The binder, an antibody Fv, covers a surface of helices, strands and a loop on a bacterial helix-turn-helix domain-containing protein. Acidic and basic side chains lie there among aromatic and aliphatic ones.

Target: MHELDDRWLSVDEISQYLGVSSDSVYRWIDKHRMPAHKVGRFWKFKKTEVDDWVRGGGASDQANKGGRGA

Starting design: VH: QVQLVQSGAEVKKPGASVKVSCKGSGYYIRVLDTHWVRQAPGQRLEWIGEILASHDIIKYNQKFKGRVTLTVDISASTAYMELSSLRSEDTAVYYCARGGFTGELNIWGQGTLVTVSS VL: DVVMTQSPLSLPVTPGEPASISCRSSQSIVDSDGDTVLNWYLQKPGQSPQLLIYGISNRFSGVPDRFSGSGSGTDFTLKISRVEAEDVGVYYCMQATEDPFTFGQGTKVEIK

Structure prediction before any mutation:
Amino acid sequence: MHELDDRWLSVDEISQYLGVSSDSVYRWIDKHRMPAHKVGRFWKFKKTEVDDWVRGGGASDQANKGGRGA
Amino acid sequence: QVQLVQSGAEVKKPGASVKVSCKGSGYYIRVLDTHWVRQAPGQRLEWIGEILASHDIIKYNQKFKGRVTLTVDISASTAYMELSSLRSEDTAVYYCARGGFTGELNIWGQGTLVTVSS
Amino acid sequence: DVVMTQSPLSLPVTPGEPASISCRSSQSIVDSDGDTVLNWYLQKPGQSPQLLIYGISNRFSGVPDRFSGSGSGTDFTLKISRVEAEDVGVYYCMQATEDPFTFGQGTKVEIK
């Protein structure tokens, strides 16, 4: 049962978890390197990976400035 | 506005090849799948394959394996489908379509008529 | 390949009346995670297909609420609660759970 809590989340589930639209998730995957995986026909997410990415500032509009630009 | 615009109609002889382009705008073609689907006169829609540049995924319907090549030029925001060794039964309208997050084909190009005749 | 079979293939309707289209798959299209990729498209005369319903029952953005999808396993249904003149065209179901993606034969909806 507890292993199901670490399951792959859908785009709807991760969008709801983060309180954003799926368009924001699309932009974050492309522009902010949000961790995402294509599993079969579906884009899936690991909550722990996304949480780490958020904690690292990845969801901010300034995420690319905080990368390794020097 | 998300939009897919395809190249114009083609007339080909049997044995030739055709390359259809599909320019995407309003989204990043690298991030979402591009699918190719055809519709011959009086026939059902038929899936040809998909390409996802961000994950280096290319899948072909086995019916077309060996004759179809899918590519993406990310800088031009353009996907291509090339079909070789054309036969008369390849006469069809060829569509590109954007894949969504759950496997749906949510935006379609206008279609490209390819006519194969002797 | 999964064979998708639609019924009826021709559906004349009176405007304002309901319509129902059946789609049956030759095998279960539920994947190992319990997910199903079953979509409905409308191809209006002279146009490209357009997405109506994805994931069995989810309306795509901009699709009127008179369209609804349901089903499970091998049996799926698209319903139009009140057909309008703009709803004419050919309706296709599609499965994308299994490679290759496969479409039904189409159901031509027309005003009688």
């Amino acid at each position: 049962m507890h292993e199901l809590d670490d399951r792959w989340l859908s785009v709807d589930e991760i969008s709801q978890y983060l309180g954003v639209s799926s368009d924001s998730v699309y932009r974050w995957i492309d522009k902010h390197r949000m961790p995402a995986h294509k599993v079969g026909r579906f884009w899936k997410f690991k909550k722990t990976e996304v949480d780490d990415w958020v904690r690292g500032g990845g969801a901010s509009d300034q995420a690319n400035k905080g990368g390794r630009g020097a | 506005q998300v939009q897919l615009v395809q190249s114009g109609a083609e007339v080909k002889k049997p044995g030739a090849s055709v390359k259809v382009s599909c320019k995407g705008s309003g989204y990043y073609i690298r991030v979402l799948d591009t699918h190719w689907v055809r519709q011959a006169p009086g026939q059902r829609l038929e899936w040809i394959g998909e390409i996802l540049a961000s994950h280096d995924i290319i899948k072909y319907n086995q019916k077309f394996k060996g004759r179809v090549t899918l590519t993406v030029d990310i800088s031009a925001s353009t996907a291509y489908m090339e079909l070789s060794s054309l036969r008369s039964e390849d006469t069809a309208v060829y569509y590109c379509a954007r894949g969504g997050f759950t496997g749906e084909l949510n935006i379609w190009g206008q279609g490209t008529l390819v006519t194969v005749s002797s | 390949d999964v064979v998708m079979t639609q019924s009826p293939l021709s559906l004349p309707v009176t405007p304002g009346e309901p319509a129902s289209i059946s789609c049956r798959s030759s095998q279960s299209i539920v994947d190992s995670d319990g997910d199903t990729v079953l979509n409905w498209y409308l191809q209006k005369p002279g146009q490209s297909p357009q997405l109506l319903i994805y994931g069995i029952s989810n309306r795509f953005s901009g699709v009127p609420d008179r369209f609804s999808g349901s089903g499970s396993g091998t049996d799926f249904t698209l319903k139009i609660s009140r057909v309008e003149a703009e709803d004419v065209g050919v309706y296709y179901c599609m499965q994308a759970t299994e490679d290759p993606f496969t479409f039904g034969q189409g159901t031509k909806v027309e005003i009688k």

All structures and outcomes here come from computation, with nothing measured by experiment. Binder residues carry H: for the heavy chain or L: for the light chain, and target residues have no prefix. Numbering runs sequentially along each chain. Every step makes one or more swaps in the incumbent, the best design so far.

## Step 1

Problem. What does H:Phe101Lys, in CDR-H3, do to the starting design?

Solution. Predicted binding is far stronger, and the variant becomes the incumbent. The starting design has no reliable placement on the target. With the swap, H:Lys101 lies against Val11 and Asp12 and forms a salt bridge with Asp12. Lysine probably suits this spot because it offers both a hydrocarbon stem for packing and a positive tip for the acid.

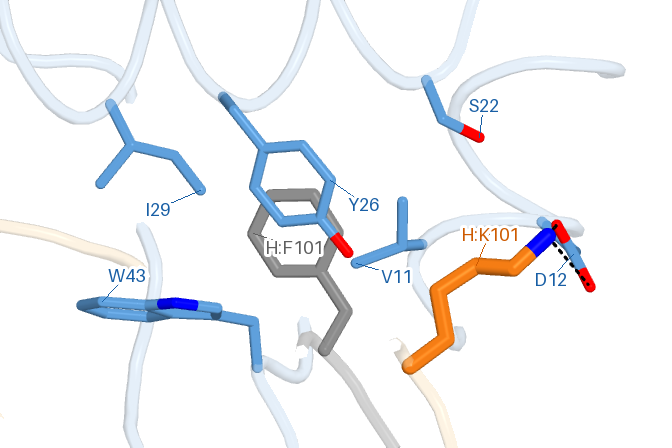
H:Phe101Lys is shown with the old side chain gray, the new one orange, and target residues including Val11 and Asp12 blue. Throughout, dashed lines are the polar contacts of just the one model drawn; the text counts only contacts that most of the models share.

## Step 2

Problem. How does H:Ser54Asp + H:Lys101Leu + L:Phe101Val fare, across CDR-H2, CDR-H3 and CDR-L3?

Solution. It ranks lower. H:Leu101 packs against Val11, Tyr26, Ile29 and Trp43, making a backbone hydrogen bond with Trp43, but gives up the Asp12 salt bridge. H:Asp54 loses serine's faint contact with Trp43, and L:Val101 only grazes Arg41, where phenylalanine rested. The binder shifts, gaining a bridge from H:Glu50 to Lys38, while H:Arg30 loses its bridge to Asp30 and approaches positive Arg33. The lost charge pairs may outweigh the gains.

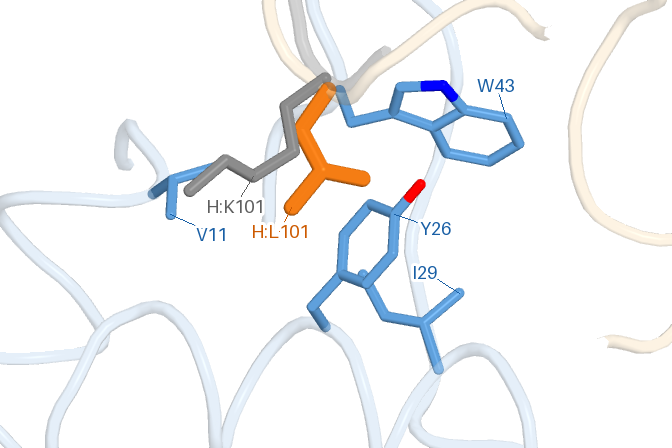
H:Lys101Leu is shown with Val11, Tyr26, Ile29 and Trp43, the old binder laid onto the new pose.

## Step 3

Problem. What follows from H:Tyr28Glu + H:Arg30Thr + H:Leu52Glu, in CDR-H1 and CDR-H2?

Solution. The variant comes out far behind in the prediction, with no credible docking. In the incumbent, H:Tyr28 lies along Tyr26, Arg27, Asp30 and Lys31, H:Arg30 engages both the charge and backbone of Asp30, and H:Leu52 meets Lys38. Removing a ring and a positive charge while adding an acid near Asp30 is plausibly costly, though no swap is isolated.

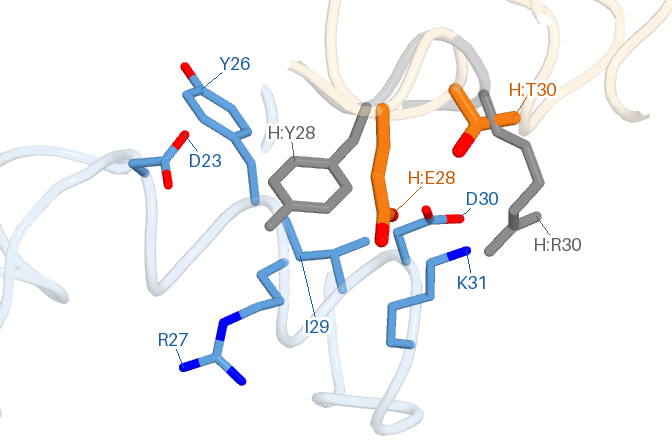
H:Tyr28Glu + H:Arg30Thr is overlaid on the earlier pose near Tyr26, Arg27, Asp30 and Lys31.

## Step 4

Problem. L:Asp99Gln replaces a CDR-L3 acid with an amide. What is the effect?

Solution. The swap is expected to hurt. L:Asp99 forms a salt bridge with Arg41, whereas neutral glutamine finds no lasting partner. The H:Asp33 bridge to Lys38 and the packing of H:Glu50 against Arg41 also disappear, suggesting that this light-chain acid helps seat the heavy chain.

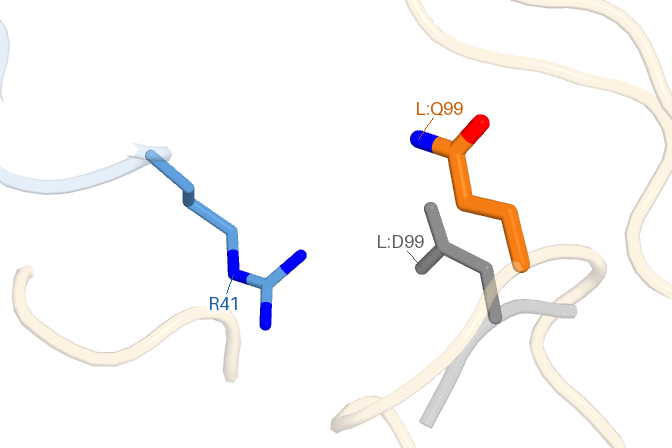
L:Asp99Gln is shown beside Arg41.

## Step 5

Problem. How does CDR-H1 respond to H:Tyr28Phe + H:Arg30Asn + H:Leu32Phe?

Solution. Predicted binding is much weaker, and no dependable complex emerges. H:Tyr28 loses its hydroxyl, a ring replaces the leucine touching Tyr26, and asparagine cannot reproduce the salt bridge from H:Arg30 to Asp30. Loss of that arginine is shared with step 3, making it a suspect without proving it responsible.

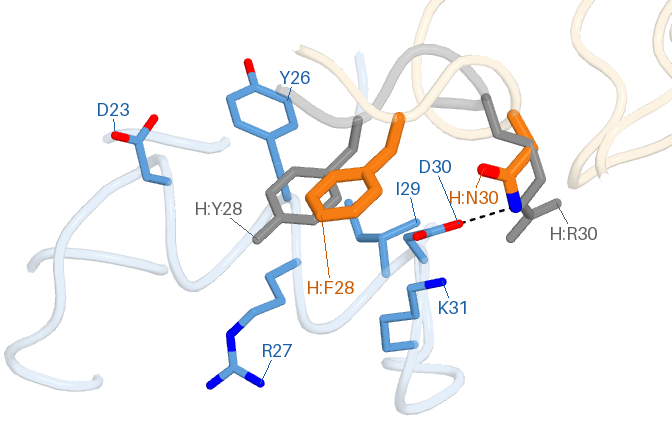
H:Tyr28Phe + H:Arg30Asn appears with Tyr26, Arg27, Asp30 and Lys31.

## Step 6

Problem. Where does H:Glu50Gln, in CDR-H2, place the design?

Solution. It ranks below the incumbent. H:Glu50 packs against Arg41 and pairs with its charge, but glutamine keeps no consistent target contact. Since the two side chains are almost the same size, the negative charge is probably what matters.

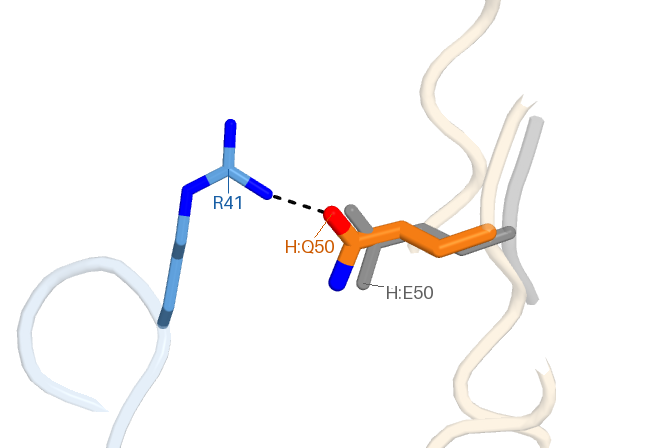
H:Glu50Gln is drawn next to Arg41.

## Step 7

Problem. What happens with H:Lys101Val in CDR-H3?

Solution. The design ranks far lower and has no trustworthy placement. Valine is short, branched and uncharged, so it cannot bridge to Asp12 and may lack lysine's reach toward Val11. Leucine keeps a shifted complex in step 2, alongside other swaps, but none of the designs with a hydrophobic residue here matches the one with lysine.

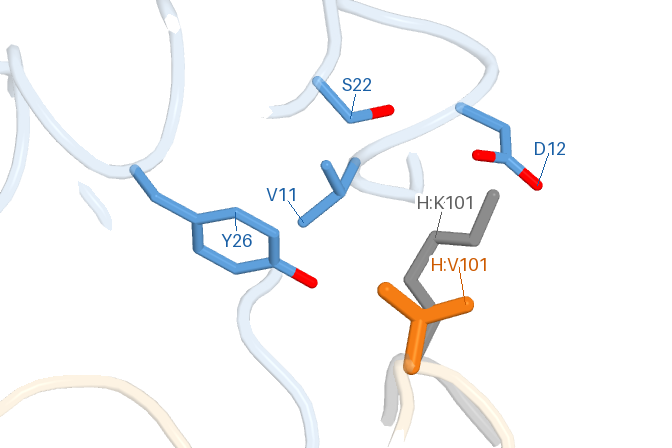
H:Lys101Val is shown among Val11, Asp12, Ser22 and Tyr26.

## Step 8

Problem. H:Leu32Asp + H:Leu52Asp + H:Lys101Glu puts an acid in each heavy-chain CDR. What results?

Solution. The combination is expected to hurt badly, and its docking is unresolved. The leucines that touch Tyr26 and Lys38 become charged, and the partner of Asp12 turns negative. Repulsion from Asp12 and the cost of burying acids are both reasonable explanations.

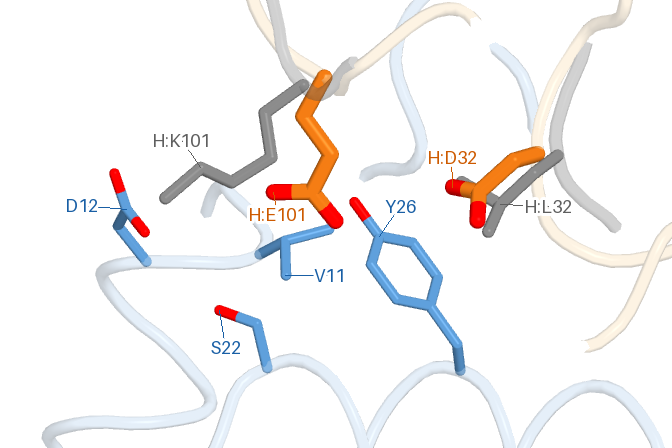
H:Lys101Glu + H:Leu32Asp is laid onto the earlier pose with Val11, Asp12, Ser22 and Tyr26.

## Step 9

Problem. How does H:Leu32Tyr + H:Thr102His + L:Ala96Gly fare, across CDR-H1, CDR-H3 and CDR-L3?

Solution. It comes out ahead in the prediction, and all three swaps enter the incumbent. H:Tyr32 keeps leucine's contact with Tyr26. H:His102 trades threonine's packing against Phe42 for a hydrogen bond to Asp12, and L:Gly96 brushes Arg41, where alanine has no stable contact.

Elsewhere, H:Leu52 reaches Trp43, H:Ile57 meets Lys38 and H:Lys101 hydrogen-bonds to Ser22, while H:Tyr28 leaves Tyr26. A second partner for Asp12 and a closer overall fit may both contribute, so the credit belongs to the set.

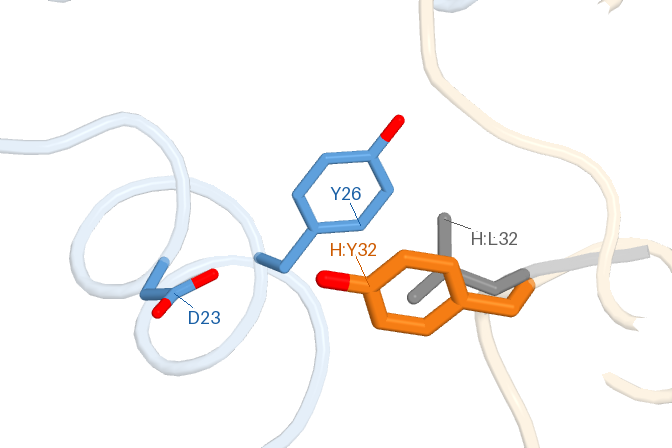
H:Leu32Tyr is shown beside Asp23 and Tyr26.

## Step 10

Problem. What does H:Tyr28Arg + H:Tyr32Phe + H:Gly103Ala do in CDR-H1 and CDR-H3?

Solution. Predicted binding is weaker. H:Arg28 retains tyrosine's packing against Arg27 and Asp30 and adds a salt bridge to Asp30, but brings its charge close to positive Arg27 and Lys31. H:Phe32 still meets Tyr26, and H:Ala103 presses on Phe42, which glycine only skims. H:Lys101 loses packing against Ser22 and Tyr26. Repulsion or a displaced CDR-H3 could outweigh the added contacts.

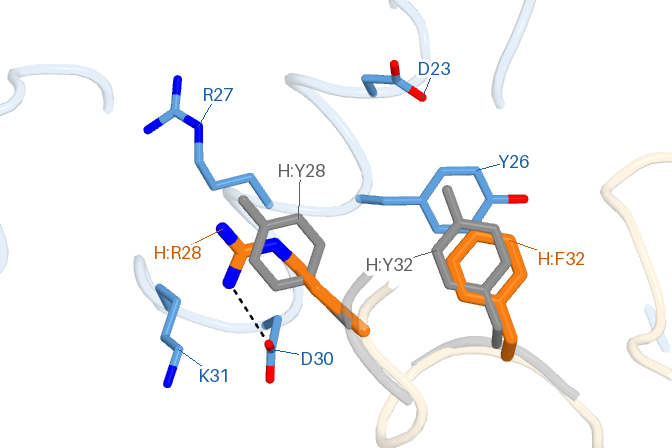
H:Tyr28Arg + H:Tyr32Phe appears with Tyr26, Arg27, Asp30 and Lys31.

## Step 11

Problem. Where does H:Tyr28Gln + H:Glu50Leu + H:Ile57Trp, in CDR-H1 and CDR-H2, rank?

Solution. It ranks far lower, without a convincing bound arrangement. The swaps remove the ring lying along Arg27, Asp30 and Lys31, eliminate a salt bridge to Arg41, and put a bulky indole where isoleucine touches Lys38. Step 6 suggests that losing H:Glu50 accounts for some of the drop.

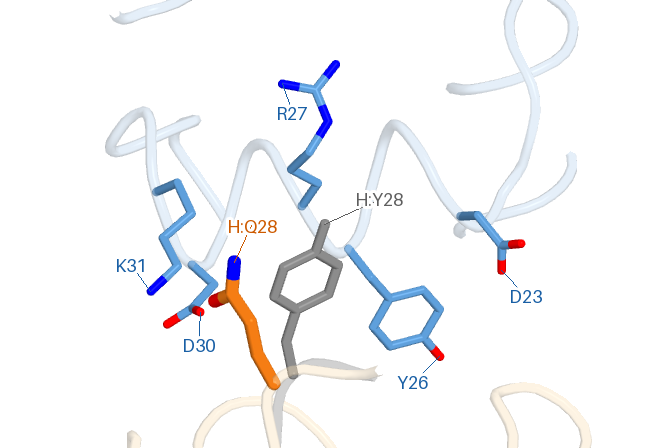
H:Tyr28Gln is overlaid on the earlier pose near Tyr26, Arg27, Asp30 and Lys31.

## Step 12

Problem. What comes of H:Tyr28Asn + H:Tyr32Pro, both in CDR-H1?

Solution. The pair falls far behind in the prediction, and the binder's position becomes uncertain. Two tyrosines that together cover Tyr26, Arg27, Asp30 and Lys31 give way to smaller residues. Proline also restricts the backbone and removes an amide hydrogen, so a distorted loop may compound the lost packing.

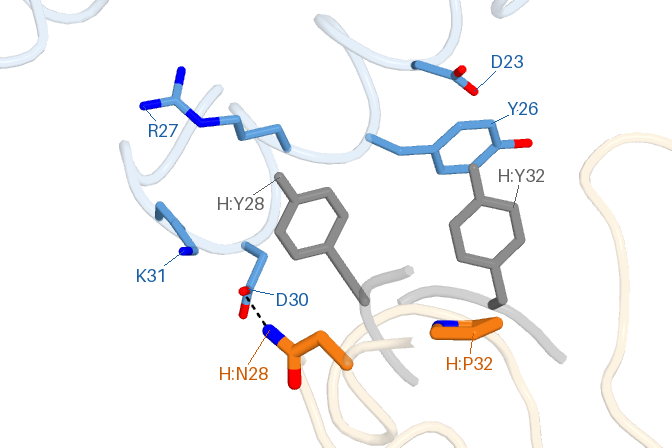
H:Tyr28Asn + H:Tyr32Pro is drawn with Tyr26, Arg27, Asp30 and Lys31.

## Step 13

Problem. H:Tyr32Gln + H:Asp33Glu changes two CDR-H1 neighbors. How does it compare?

Solution. It ranks about level, and the incumbent stays. Glutamine rests against Tyr26 as tyrosine does, and the longer acid preserves the salt bridge to Lys38. H:Tyr28 gains Tyr26 and leaves Lys31, while H:Glu50 and H:Ile57 lose packing against Arg41 and Lys38, respectively. Both swapped positions keep their roles, which probably explains the even result.

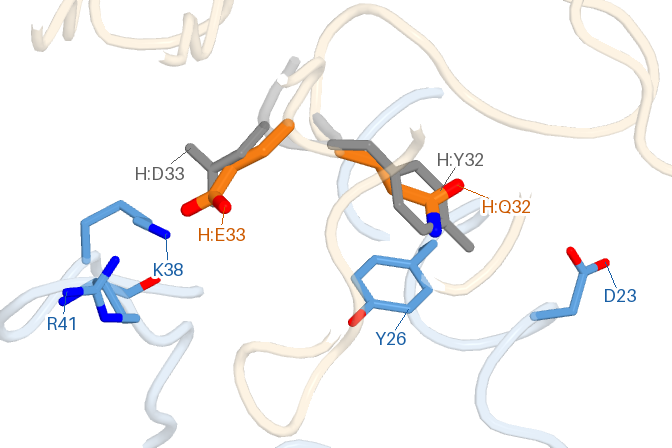
H:Tyr32Gln + H:Asp33Glu is shown with Asp23, Tyr26, Lys38 and Arg41.

## Step 14

Problem. What is the effect of H:Val31Arg in CDR-H1?

Solution. Predicted binding is far weaker, with no well-defined complex. H:Val31 nestles among Tyr26, Ile29, Asp30 and Trp43, and its backbone hydrogen-bonds to Trp43. Although Asp30 is nearby, a long, charged arginine probably cannot fit this largely hydrophobic niche without moving the loop.

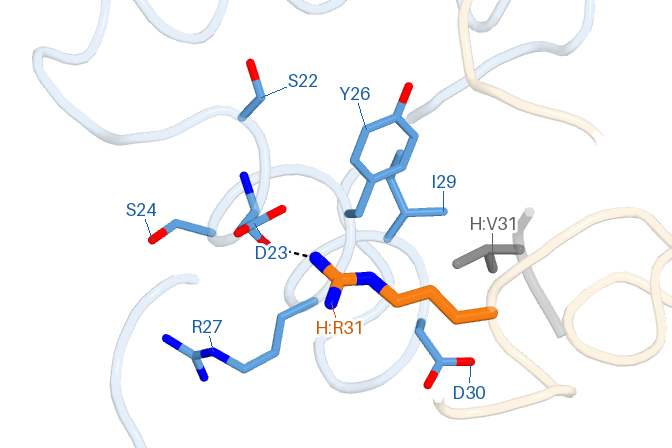
H:Val31Arg appears among target residues including Tyr26, Arg27, Ile29 and Asp30.

## Step 15

Problem. How does the design respond to H:Gly103Phe in CDR-H3?

Solution. It ranks much lower and cannot be placed reliably. H:Gly103 makes only glancing contact with Phe42, but that need not mean there is room for a ring. Crowding or lost backbone freedom would fit both this result and the milder setback of the alanine-containing design in step 10.

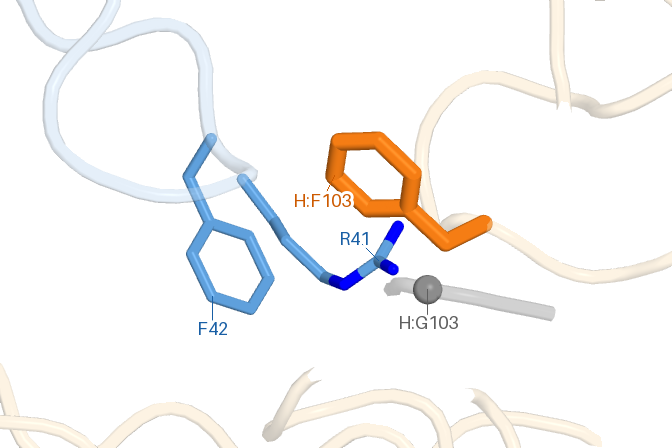
H:Gly103Phe is drawn beside Arg41 and Phe42.

## Step 16

Problem. What follows from H:Asp33Tyr in CDR-H1?

Solution. This swap is expected to hurt greatly, and no clear binding mode remains. Tyrosine removes the charge that pairs with Lys38 and adds considerable bulk. Glutamate keeps that bridge in step 13, so the position seems to favor an acid, although crowding may also matter here.

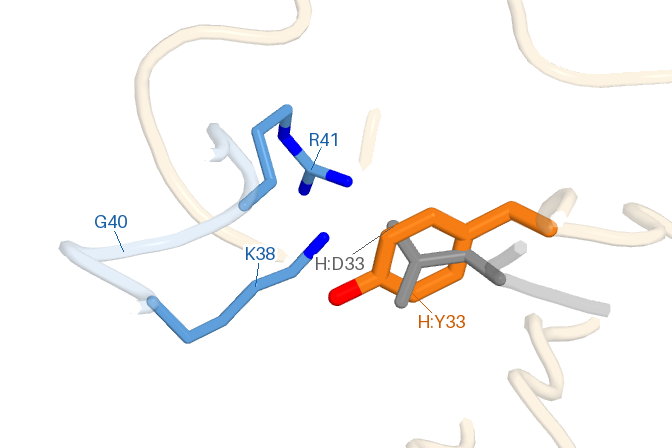
H:Asp33Tyr is shown with Lys38, Gly40 and Arg41.

## Step 17

Problem. How does H:Tyr32Gln + H:Ser54Met, in CDR-H1 and CDR-H2, compare?

Solution. Predicted binding is stronger, and both swaps are kept. Serine scarcely reaches Trp43, whereas H:Met54 packs against both Ile29 and Trp43. H:Gln32 maintains the Tyr26 contact, H:Tyr28 exchanges Lys31 for Tyr26, and H:Lys101 leaves Tyr26. A flexible, nonpolar methionine suits this hydrophobic patch and is the likelier contributor, given the level result with H:Gln32 in step 13, but neither swap is tested alone.

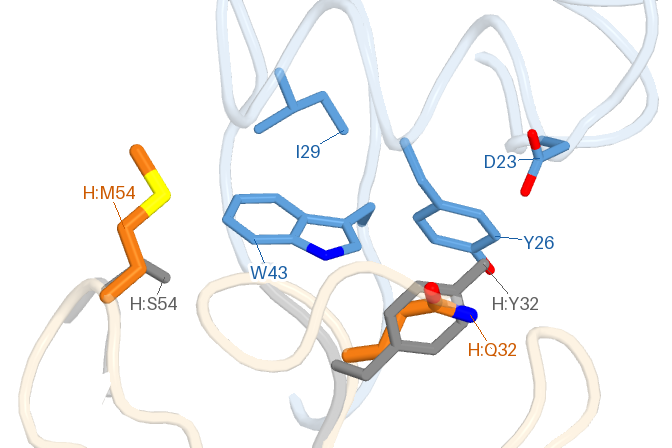
H:Tyr32Gln + H:Ser54Met appears with Asp23, Tyr26, Ile29 and Trp43.

## What the target favors

The design from step 17 is the best overall and ranks far above the start. Its net changes are H:Leu32Gln + H:Ser54Met + H:Phe101Lys + H:Thr102His + L:Ala96Gly.

Final design: VH: QVQLVQSGAEVKKPGASVKVSCKGSGYYIRVQDTHWVRQAPGQRLEWIGEILAMHDIIKYNQKFKGRVTLTVDISASTAYMELSSLRSEDTAVYYCARGGKHGELNIWGQGTLVTVSS VL: DVVMTQSPLSLPVTPGEPASISCRSSQSIVDSDGDTVLNWYLQKPGQSPQLLIYGISNRFSGVPDRFSGSGSGTDFTLKISRVEAEDVGVYYCMQGTEDPFTFGQGTKVEIK

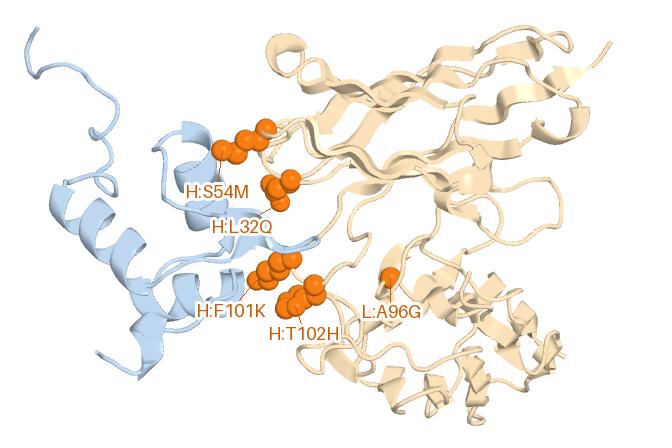
The whole final complex shows the target in pale blue and the binder in pale orange, with side chains that differ from the start as orange spheres.

The predictions favor matching the target's charges one by one. Asp12 takes a salt bridge from H:Lys101, the clearest single gain, and a hydrogen bond from H:His102, while Asp30 pairs with H:Arg30. The basic residues call for acids: H:Asp33 for Lys38, where glutamate also appears acceptable, and both H:Glu50 and L:Asp99 for Arg41.

They also favor nonpolar cover for Ile29 and Trp43, supplied by compact H:Val31 together with H:Leu52 and H:Met54. The best design keeps the ring of H:Tyr28 along the helix and that of L:Phe101 against Arg41, though neither is varied alone. The position of H:Gln32 looks more permissive, since leucine, tyrosine, phenylalanine and glutamine can all meet Tyr26.

On this computed evidence, the changes to avoid are neutralizing or reversing the paired charges and placing large side chains at H:Val31 or H:Gly103. Proline in place of H:Gln32, acids in place of H:Leu52 and a positive charge beside Arg27 and Lys31 also look unfavorable, with less certainty because each comes with other swaps.